User: The target is a YmaF family protein from Bacillales.

Target sequence: MHDHEIEQMKWMGRNVHVHQYSTQTSVNDGHSHTVQGTTSPVKNTMGHVHNYEGTTTFDDGHVHRFSGTTGPPIYSADGTHYHMLTGTTTFNDGHTHQYTGWTGKNVSG

Starting minibinder sequence: MSEQLREIRDRLGRLVLSDAEIRRKFKEAYEIMKDAGKVTEEEMEEAMREAMALNREKRRRAAQ

The two are predicted to dock like this:
Amino acid sequence: MHDHEIEQMKWMGRNVHVHQYSTQTSVNDGHSHTVQGTTSPVKNTMGHVHNYEGTTTFDDGHVHRFSGTTGPPIYSADGTHYHMLTGTTTFNDGHTHQYTGWTGKNVSG
Amino acid sequence: MSEQLREIRDRLGRLVLSDAEIRRKFKEAYEIMKDAGKVTEEEMEEAMREAMALNREKRRRAAQ
Repeated sequence: MHDHEIEQMKWMGRNVHVHQYSTQTSVNDGHSHTVQGTTSPVKNTMGHVHNYEGTTTFDDGHVHRFSGTTGPPIYSADGTHYHMLTGTTTFNDGHTHQYTGWTGKNVSG
Repeated sequence: MSEQLREIRDRLGRLVLSDAEIRRKFKEAYEIMKDAGKVTEEEMEEAMREAMALNREKRRRAAQ
């Protein structure tokens, strides 16, 4: 029952990875939020990108939603890679926030 | 200019950012990539200056 399930998980994990991210938004209306989470899983192919979405931290009595697609991979010397996140949150409490940041390194399963 | 730098330039250029914010992000990118030997400091500075130009235009439009 489990002989091929383990091989399938092994193949998925070898080529599929995610990134964690945590970055602060711009300061707007006197406060900021943290944009944090884990990207969608994607195969490590040339030029790949990840989708991401979530809800900011609760600050100044409210939250915002965010979603987007990362930039392409940028590689460090040890062969790990990172992606840029940029965007604008939803309009809540009378304003939006911008964010720019980097993911952490790739994490495979 | 590498495709990665082109995308960083374009993604930052879509936002309303100060020159200091852009410089900080390109410095962070350079620290990630410099020892991999895939980008030069000159390529990074060119991409940064282009992003700053895009952001100055965005700032002008946002102020209208």

Advisor: All structures and effects on binding described here are a model's predictions, with no laboratory measurement behind them.

User: In which direction does the binder edit Arg11→Ser push predicted binding?

Advisor: Steeply downward. From the binder's first helix, Arg11 hydrogen bonds to the target's Thr86 and the backbone of Thr69, and rests against Thr70, Gly71 and Thr86. The mutant has no reliable modelled position on the target. Serine is probably too short to span this patch, leaving the parent sequence ahead.

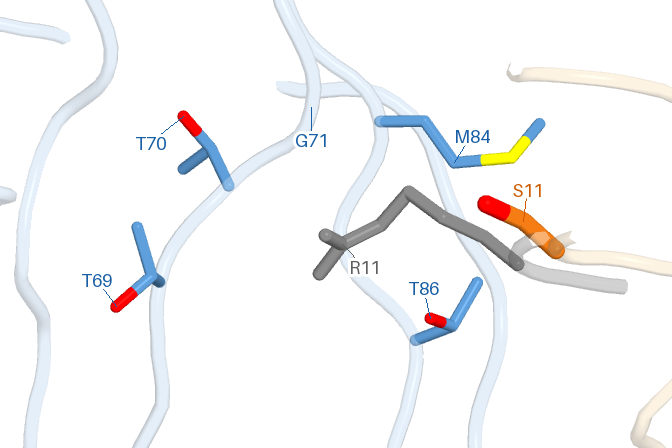
Arg11→Ser near target Thr69, Thr70, Gly71, Met84 and Thr86, with the old side chain in gray, the new one in orange and target residues in blue. Each close-up shows one of several predicted models, with close polar atoms joined by dashes; a bond that most other predictions lack is treated as absent in the text.

User: Is the Glu28→Arg mutant predicted to be an improvement or a regression over the parent sequence?

Advisor: A large regression. Glu28, on the binder's second helix, lies against the target's Trp102 and hydrogen bonds to it. With arginine, the model cannot settle on a bound arrangement. Arginine can stack on aromatic rings, but it reverses the charge and cannot accept a hydrogen bond as glutamate does, which may matter here.

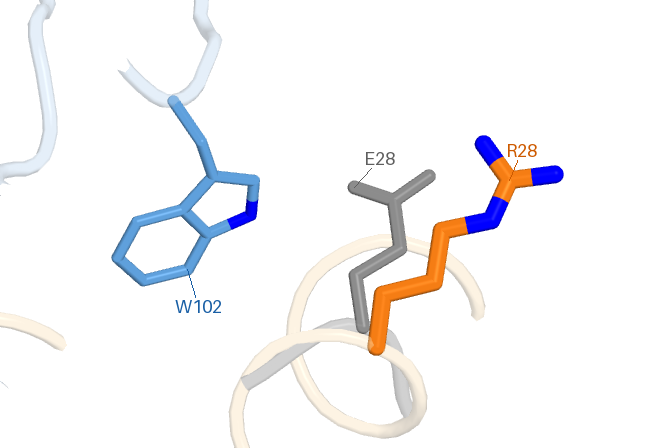
Glu28→Arg beside target Trp102, with the mutant overlaid on the earlier design's pose.

User: Would Ile32→Glu be expected to tighten or loosen the grip on the target?

Advisor: Loosen it considerably. Ile32 extends from the second helix into a cluster formed by the target's Ile74, Ser76, Tyr82 and Trp102. The glutamate mutant yields no trustworthy complex. The likely cost is taking a charge out of water and pressing it against mostly nonpolar and aromatic neighbours.

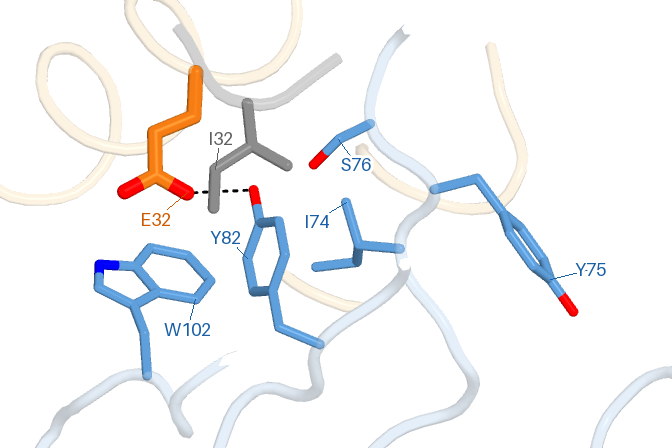
Ile32→Glu among target Ile74, Tyr75, Ser76, Tyr82 and Trp102.

User: Which way does Glu28→Met move predicted binding?

Advisor: Far downward. Methionine could in principle lie along the target's Trp102 as glutamate does, though without the charge or the hydrogen bond. Yet its placement on the target is uncertain, suggesting that a flexible, greasy chain is not enough at this position.

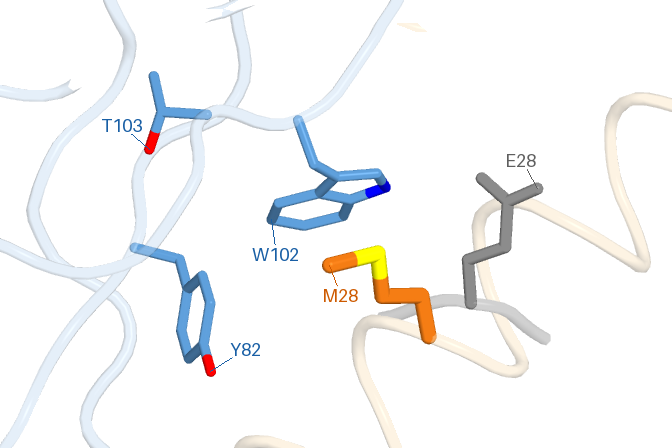
Glu28→Met near target Tyr82, Trp102 and Thr103.

User: Does Met33→Asn come out as a modelled improvement or a regression?

Advisor: A severe regression. Met33, in the second helix, touches the target's Ile74, a nonpolar pairing. No dependable binding mode emerges with asparagine. Being shorter and polar, it probably covers Ile74 poorly, and it is also less comfortable in a helix.

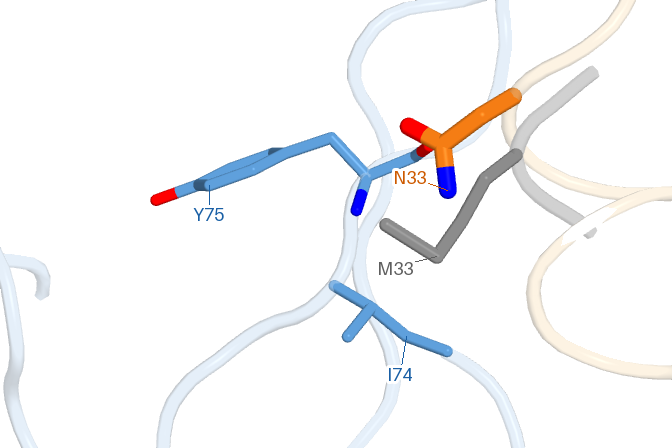
Met33→Asn near target Ile74 and Tyr75, with the mutant overlaid on the earlier design's pose.

User: Would Glu28→His tighten or loosen the predicted grip?

Advisor: Loosen it greatly. Glutamate's contact with the target's Trp102 gives way to a complex the model has little confidence in. Histidine offers both a ring and hydrogen bonding, but its rigid shape and lack of negative charge may make it a poor stand-in.

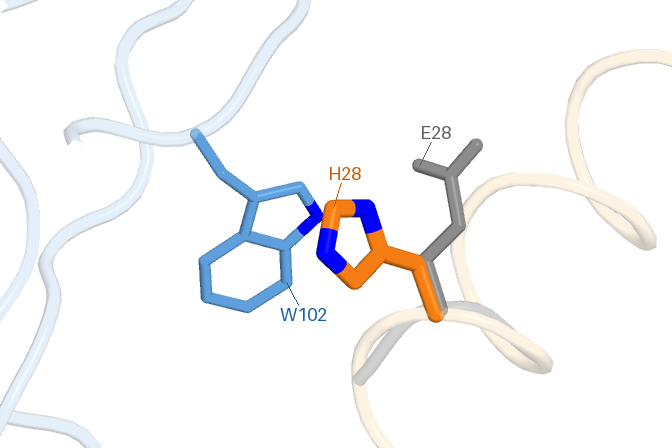
Glu28→His beside target Trp102.

User: In which direction is Lys25→Arg expected to push binding?

Advisor: Sharply downward. Lys25, on the second helix, leans on the target's Thr100 and hydrogen bonds to its backbone. Arginine keeps the positive charge, yet the mutant finds no convincing place to sit. Its broader, longer side chain may be hard to accommodate so close to the target's strand.

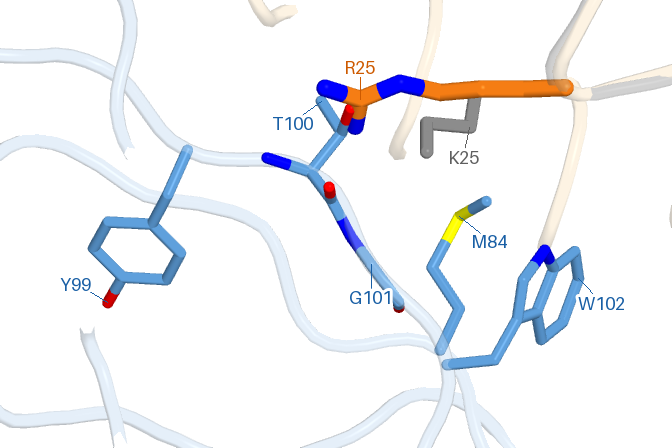
Lys25→Arg near target Met84, Tyr99, Thr100, Gly101 and Trp102, with the mutant overlaid on the earlier design's pose.

User: Against the parent sequence, is Leu17→Lys a predicted improvement or a regression?

Advisor: A major regression. Leu17 lies in the binder's loop between the first two helices and only grazes the target's Gln98 and Thr100. The lysine mutant has no well-defined bound position, which such faint contacts do not explain. Leucine may help hold the loop in shape, but that is conjecture.

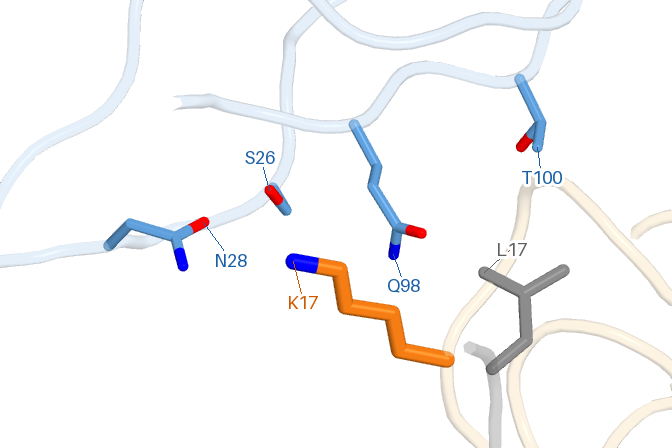
Leu17→Lys near target Ser26, Asn28, Gln98 and Thr100, with the mutant overlaid on the earlier design's pose.

User: Would Arg11→Lys firm up or weaken the modelled hold on the target?

Advisor: Weaken it badly. Arginine bridges the target's Thr69 backbone and Thr86, whereas lysine gives no reliable complex. Positive charge alone is evidently insufficient. Lysine's compact charged tip may neither reproduce those bonds nor lie against the surface as well as arginine's flat end.

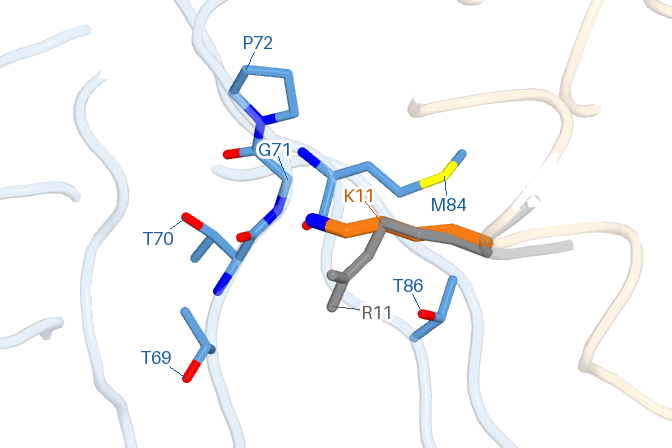
Arg11→Lys near target Thr69, Thr70, Gly71, Pro72, Met84 and Thr86, with the mutant overlaid on the earlier design's pose.

User: Where does Val16→Gln send predicted binding?

Advisor: Nowhere; it stays about level. This binder loop residue hydrogen bonds to the target's Gln98 through its own backbone, and glutamine does the same, which probably explains the tolerance. Elsewhere, binder Ala36 loses touch with target Ser76 at no apparent cost. The parent sequence keeps valine.

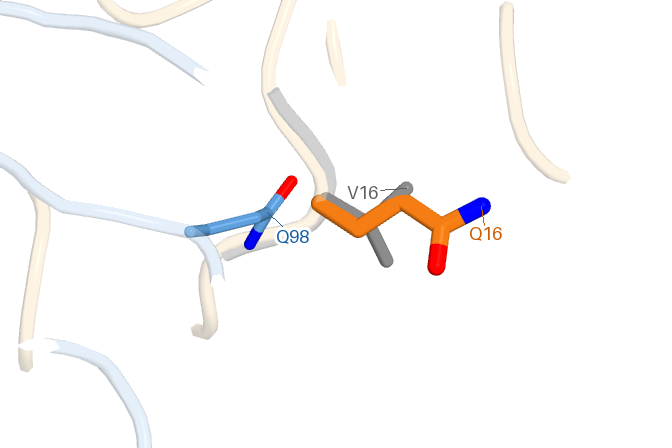
Val16→Gln beside target Gln98.

User: Is the Arg11→Glu mutant a computed improvement or a regression?

Advisor: A heavy regression. The model cannot place it on the target with confidence. Glutamate cannot donate a hydrogen bond to the target's Thr69 backbone as arginine does, and its shorter, negatively charged side chain seems ill suited to covering the surface around Gly71 and Thr86.

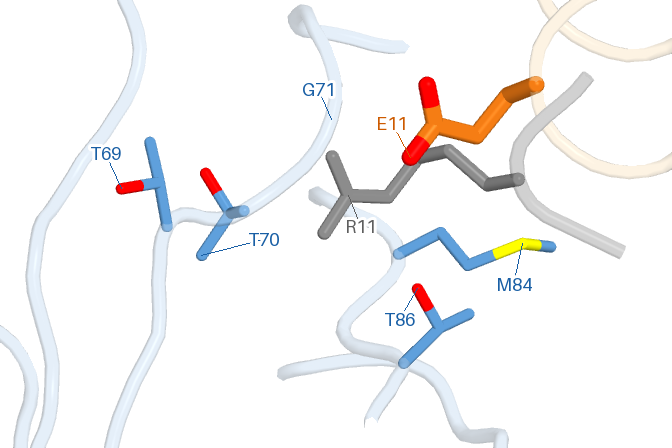
Arg11→Glu near target Thr69, Thr70, Gly71, Met84 and Thr86.

User: Would Glu28→Ala be expected to tighten or loosen the grip?

Advisor: Loosen it a great deal. Alanine removes most of the side chain that meets the target's Trp102, and no credible bound arrangement remains. Since it suits helices and is too small to crowd anything, the result suggests that glutamate contributes something specific, perhaps its charge and shape together.

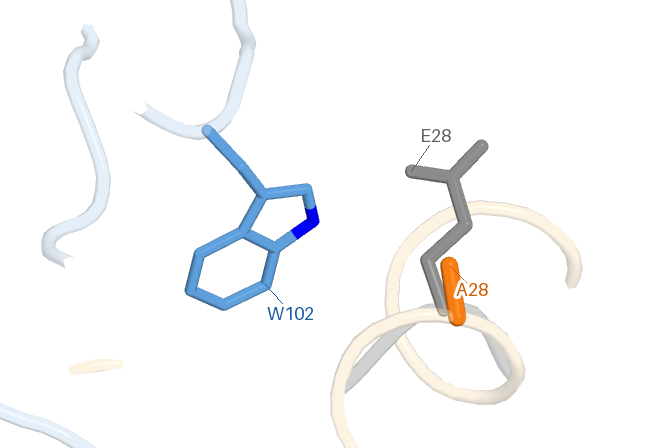
Glu28→Ala beside target Trp102, with the mutant overlaid on the earlier design's pose.

User: In which direction does Lys27→Arg push predicted binding?

Advisor: Upward, so this mutant becomes the parent sequence. Position 27 is in the second helix, and neither lysine nor arginine makes a lasting contact with the target. Binder Ala36 also drops its contact with target Ser76. The contacts do not account for the gain, though arginine might steady the helix.

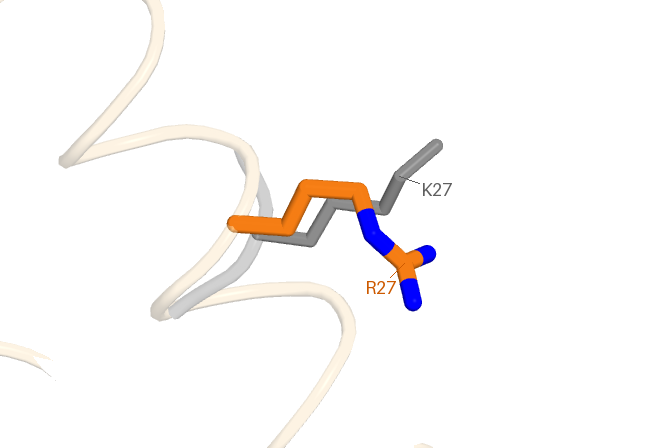
Lys27→Arg, with no target residue close enough to be drawn.

User: Is Ile8→Glu a predicted improvement or a regression over this new parent sequence?

Advisor: A large regression. Ile8, on the first helix, nestles against the target's Met84 and Trp102. With glutamate, the binder's position becomes uncertain. As at position 32, the likely problem is a charge sitting where the target presents nonpolar side chains.

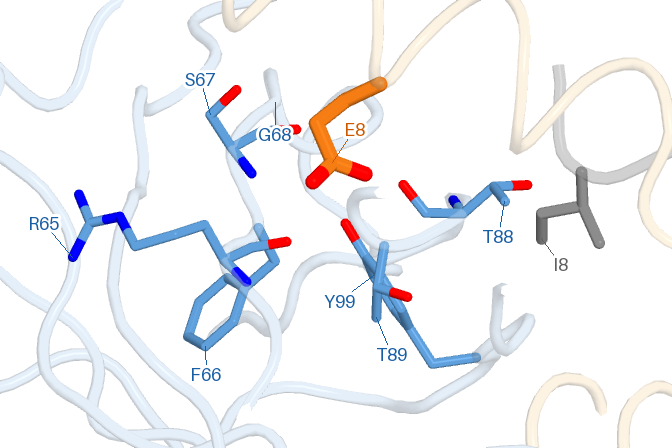
Ile8→Glu with target Arg65, Phe66, Ser67, Gly68, Thr88, Thr89 and Tyr99, with the mutant overlaid on the earlier design's pose.

User: Would Leu15→Glu tighten or loosen the modelled grip?

Advisor: Loosen it drastically. Leu15 reaches from the binder's loop to the target's Thr86 and Gln98, and the mutant gives no dependable complex. Although both partners are polar, their side chains have carbon surfaces that leucine can cover. Glutamate probably pays too much for shedding water there.

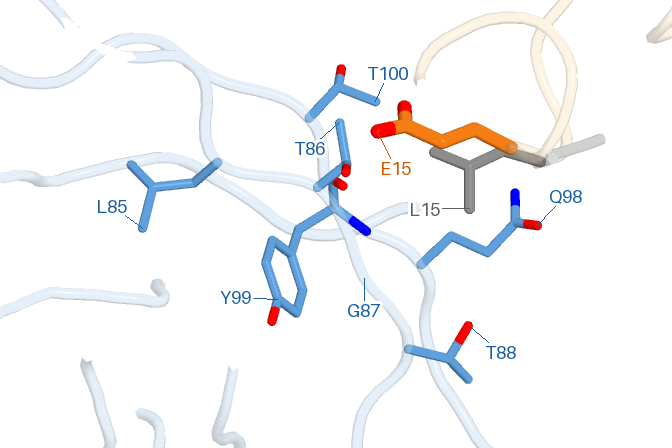
Leu15→Glu near target Leu85, Thr86, Gly87, Thr88, Gln98, Tyr99 and Thr100, with the mutant overlaid on the earlier design's pose.

User: Which way is Arg11→Met expected to move binding?

Advisor: Neither way; it roughly matches the parent sequence, which keeps arginine. There, Arg11 hydrogen bonds to the target's Thr69 backbone and Thr86 and touches Gly71. Methionine gives up both bonds but lies against the target's Gly71, Met84, Leu85 and Thr86. Broader nonpolar contact seems to compensate, an option that serine, lysine and glutamate presumably lack.

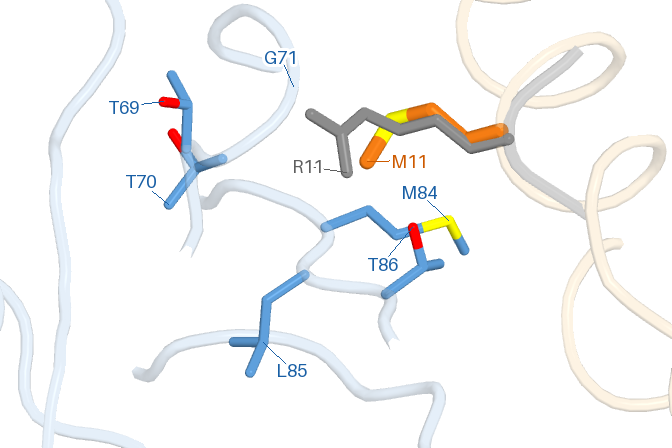
Arg11→Met near target Thr69, Thr70, Gly71, Met84, Leu85 and Thr86.

User: Is the Lys25→Thr mutant a predicted improvement or a regression?

Advisor: An improvement, and the edit is kept. In the current parent sequence, Lys25 only rests on the target's Thr100. Threonine hydrogen bonds to Thr100, touches the target's Trp102 and bonds to that tryptophan through a backbone hydrogen bond.

Other contacts appear too: binder Leu15 meets target Gly87, binder Glu21 meets target Ser26, and binder Arg24 hydrogen bonds to the target's Thr100 backbone. A compact polar side chain may let the helix settle against the strand, which also fits the predicted loss with bulky arginine.

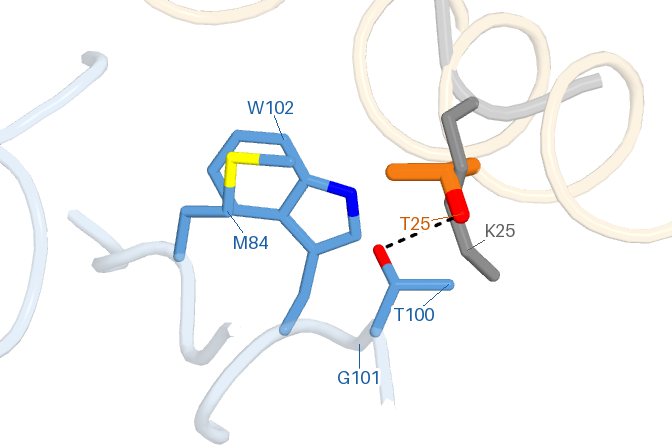
Lys25→Thr near target Met84, Thr100, Gly101 and Trp102.

User: Which design is best overall?

Advisor: The one carrying Lys27→Arg and Lys25→Thr. It has a confidently modelled interface and is predicted to bind far better than the starting design.

Final sequence: MSEQLREIRDRLGRLVLSDAEIRRTFREAYEIMKDAGKVTEEEMEEAMREAMALNREKRRRAAQ

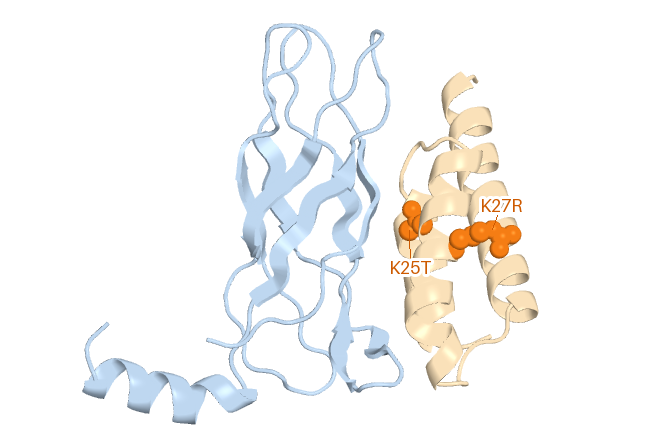
The whole final complex, with the target in pale blue, the binder in pale orange and the side chains that differ from the start as orange spheres.

User: What does this target want from a binder?

Advisor: The predictions favor nonpolar cover across its strands. Binder Ile8 covers target Met84 and Trp102; Ile32 fills the cluster of Ile74, Ser76, Tyr82 and Trp102; Met33 adds to the cover on Ile74; and Leu15 lies over Thr86, Gly87 and Gln98. Avoid glutamate at binder positions 8, 15 and 32, and asparagine at 33. Keep the loop's Leu17, which rests on target Thr100 in the final model, rather than lysine.

Around that core, binder position 11 favors arginine for hydrogen bonding or methionine for packing near target Thr86, over serine, lysine or glutamate. Position 25 favors small, polar threonine against target Thr100 and Trp102, and disfavors arginine. Position 28 favors glutamate over arginine, methionine, histidine or alanine, although its hydrogen bond to target Trp102 is absent from the final model, so that bond may not be the whole reason.

Binder position 16 binds through its backbone and accepts valine or glutamine. Away from the interface, the predictions favor arginine over lysine at position 27, for reasons the contacts leave open.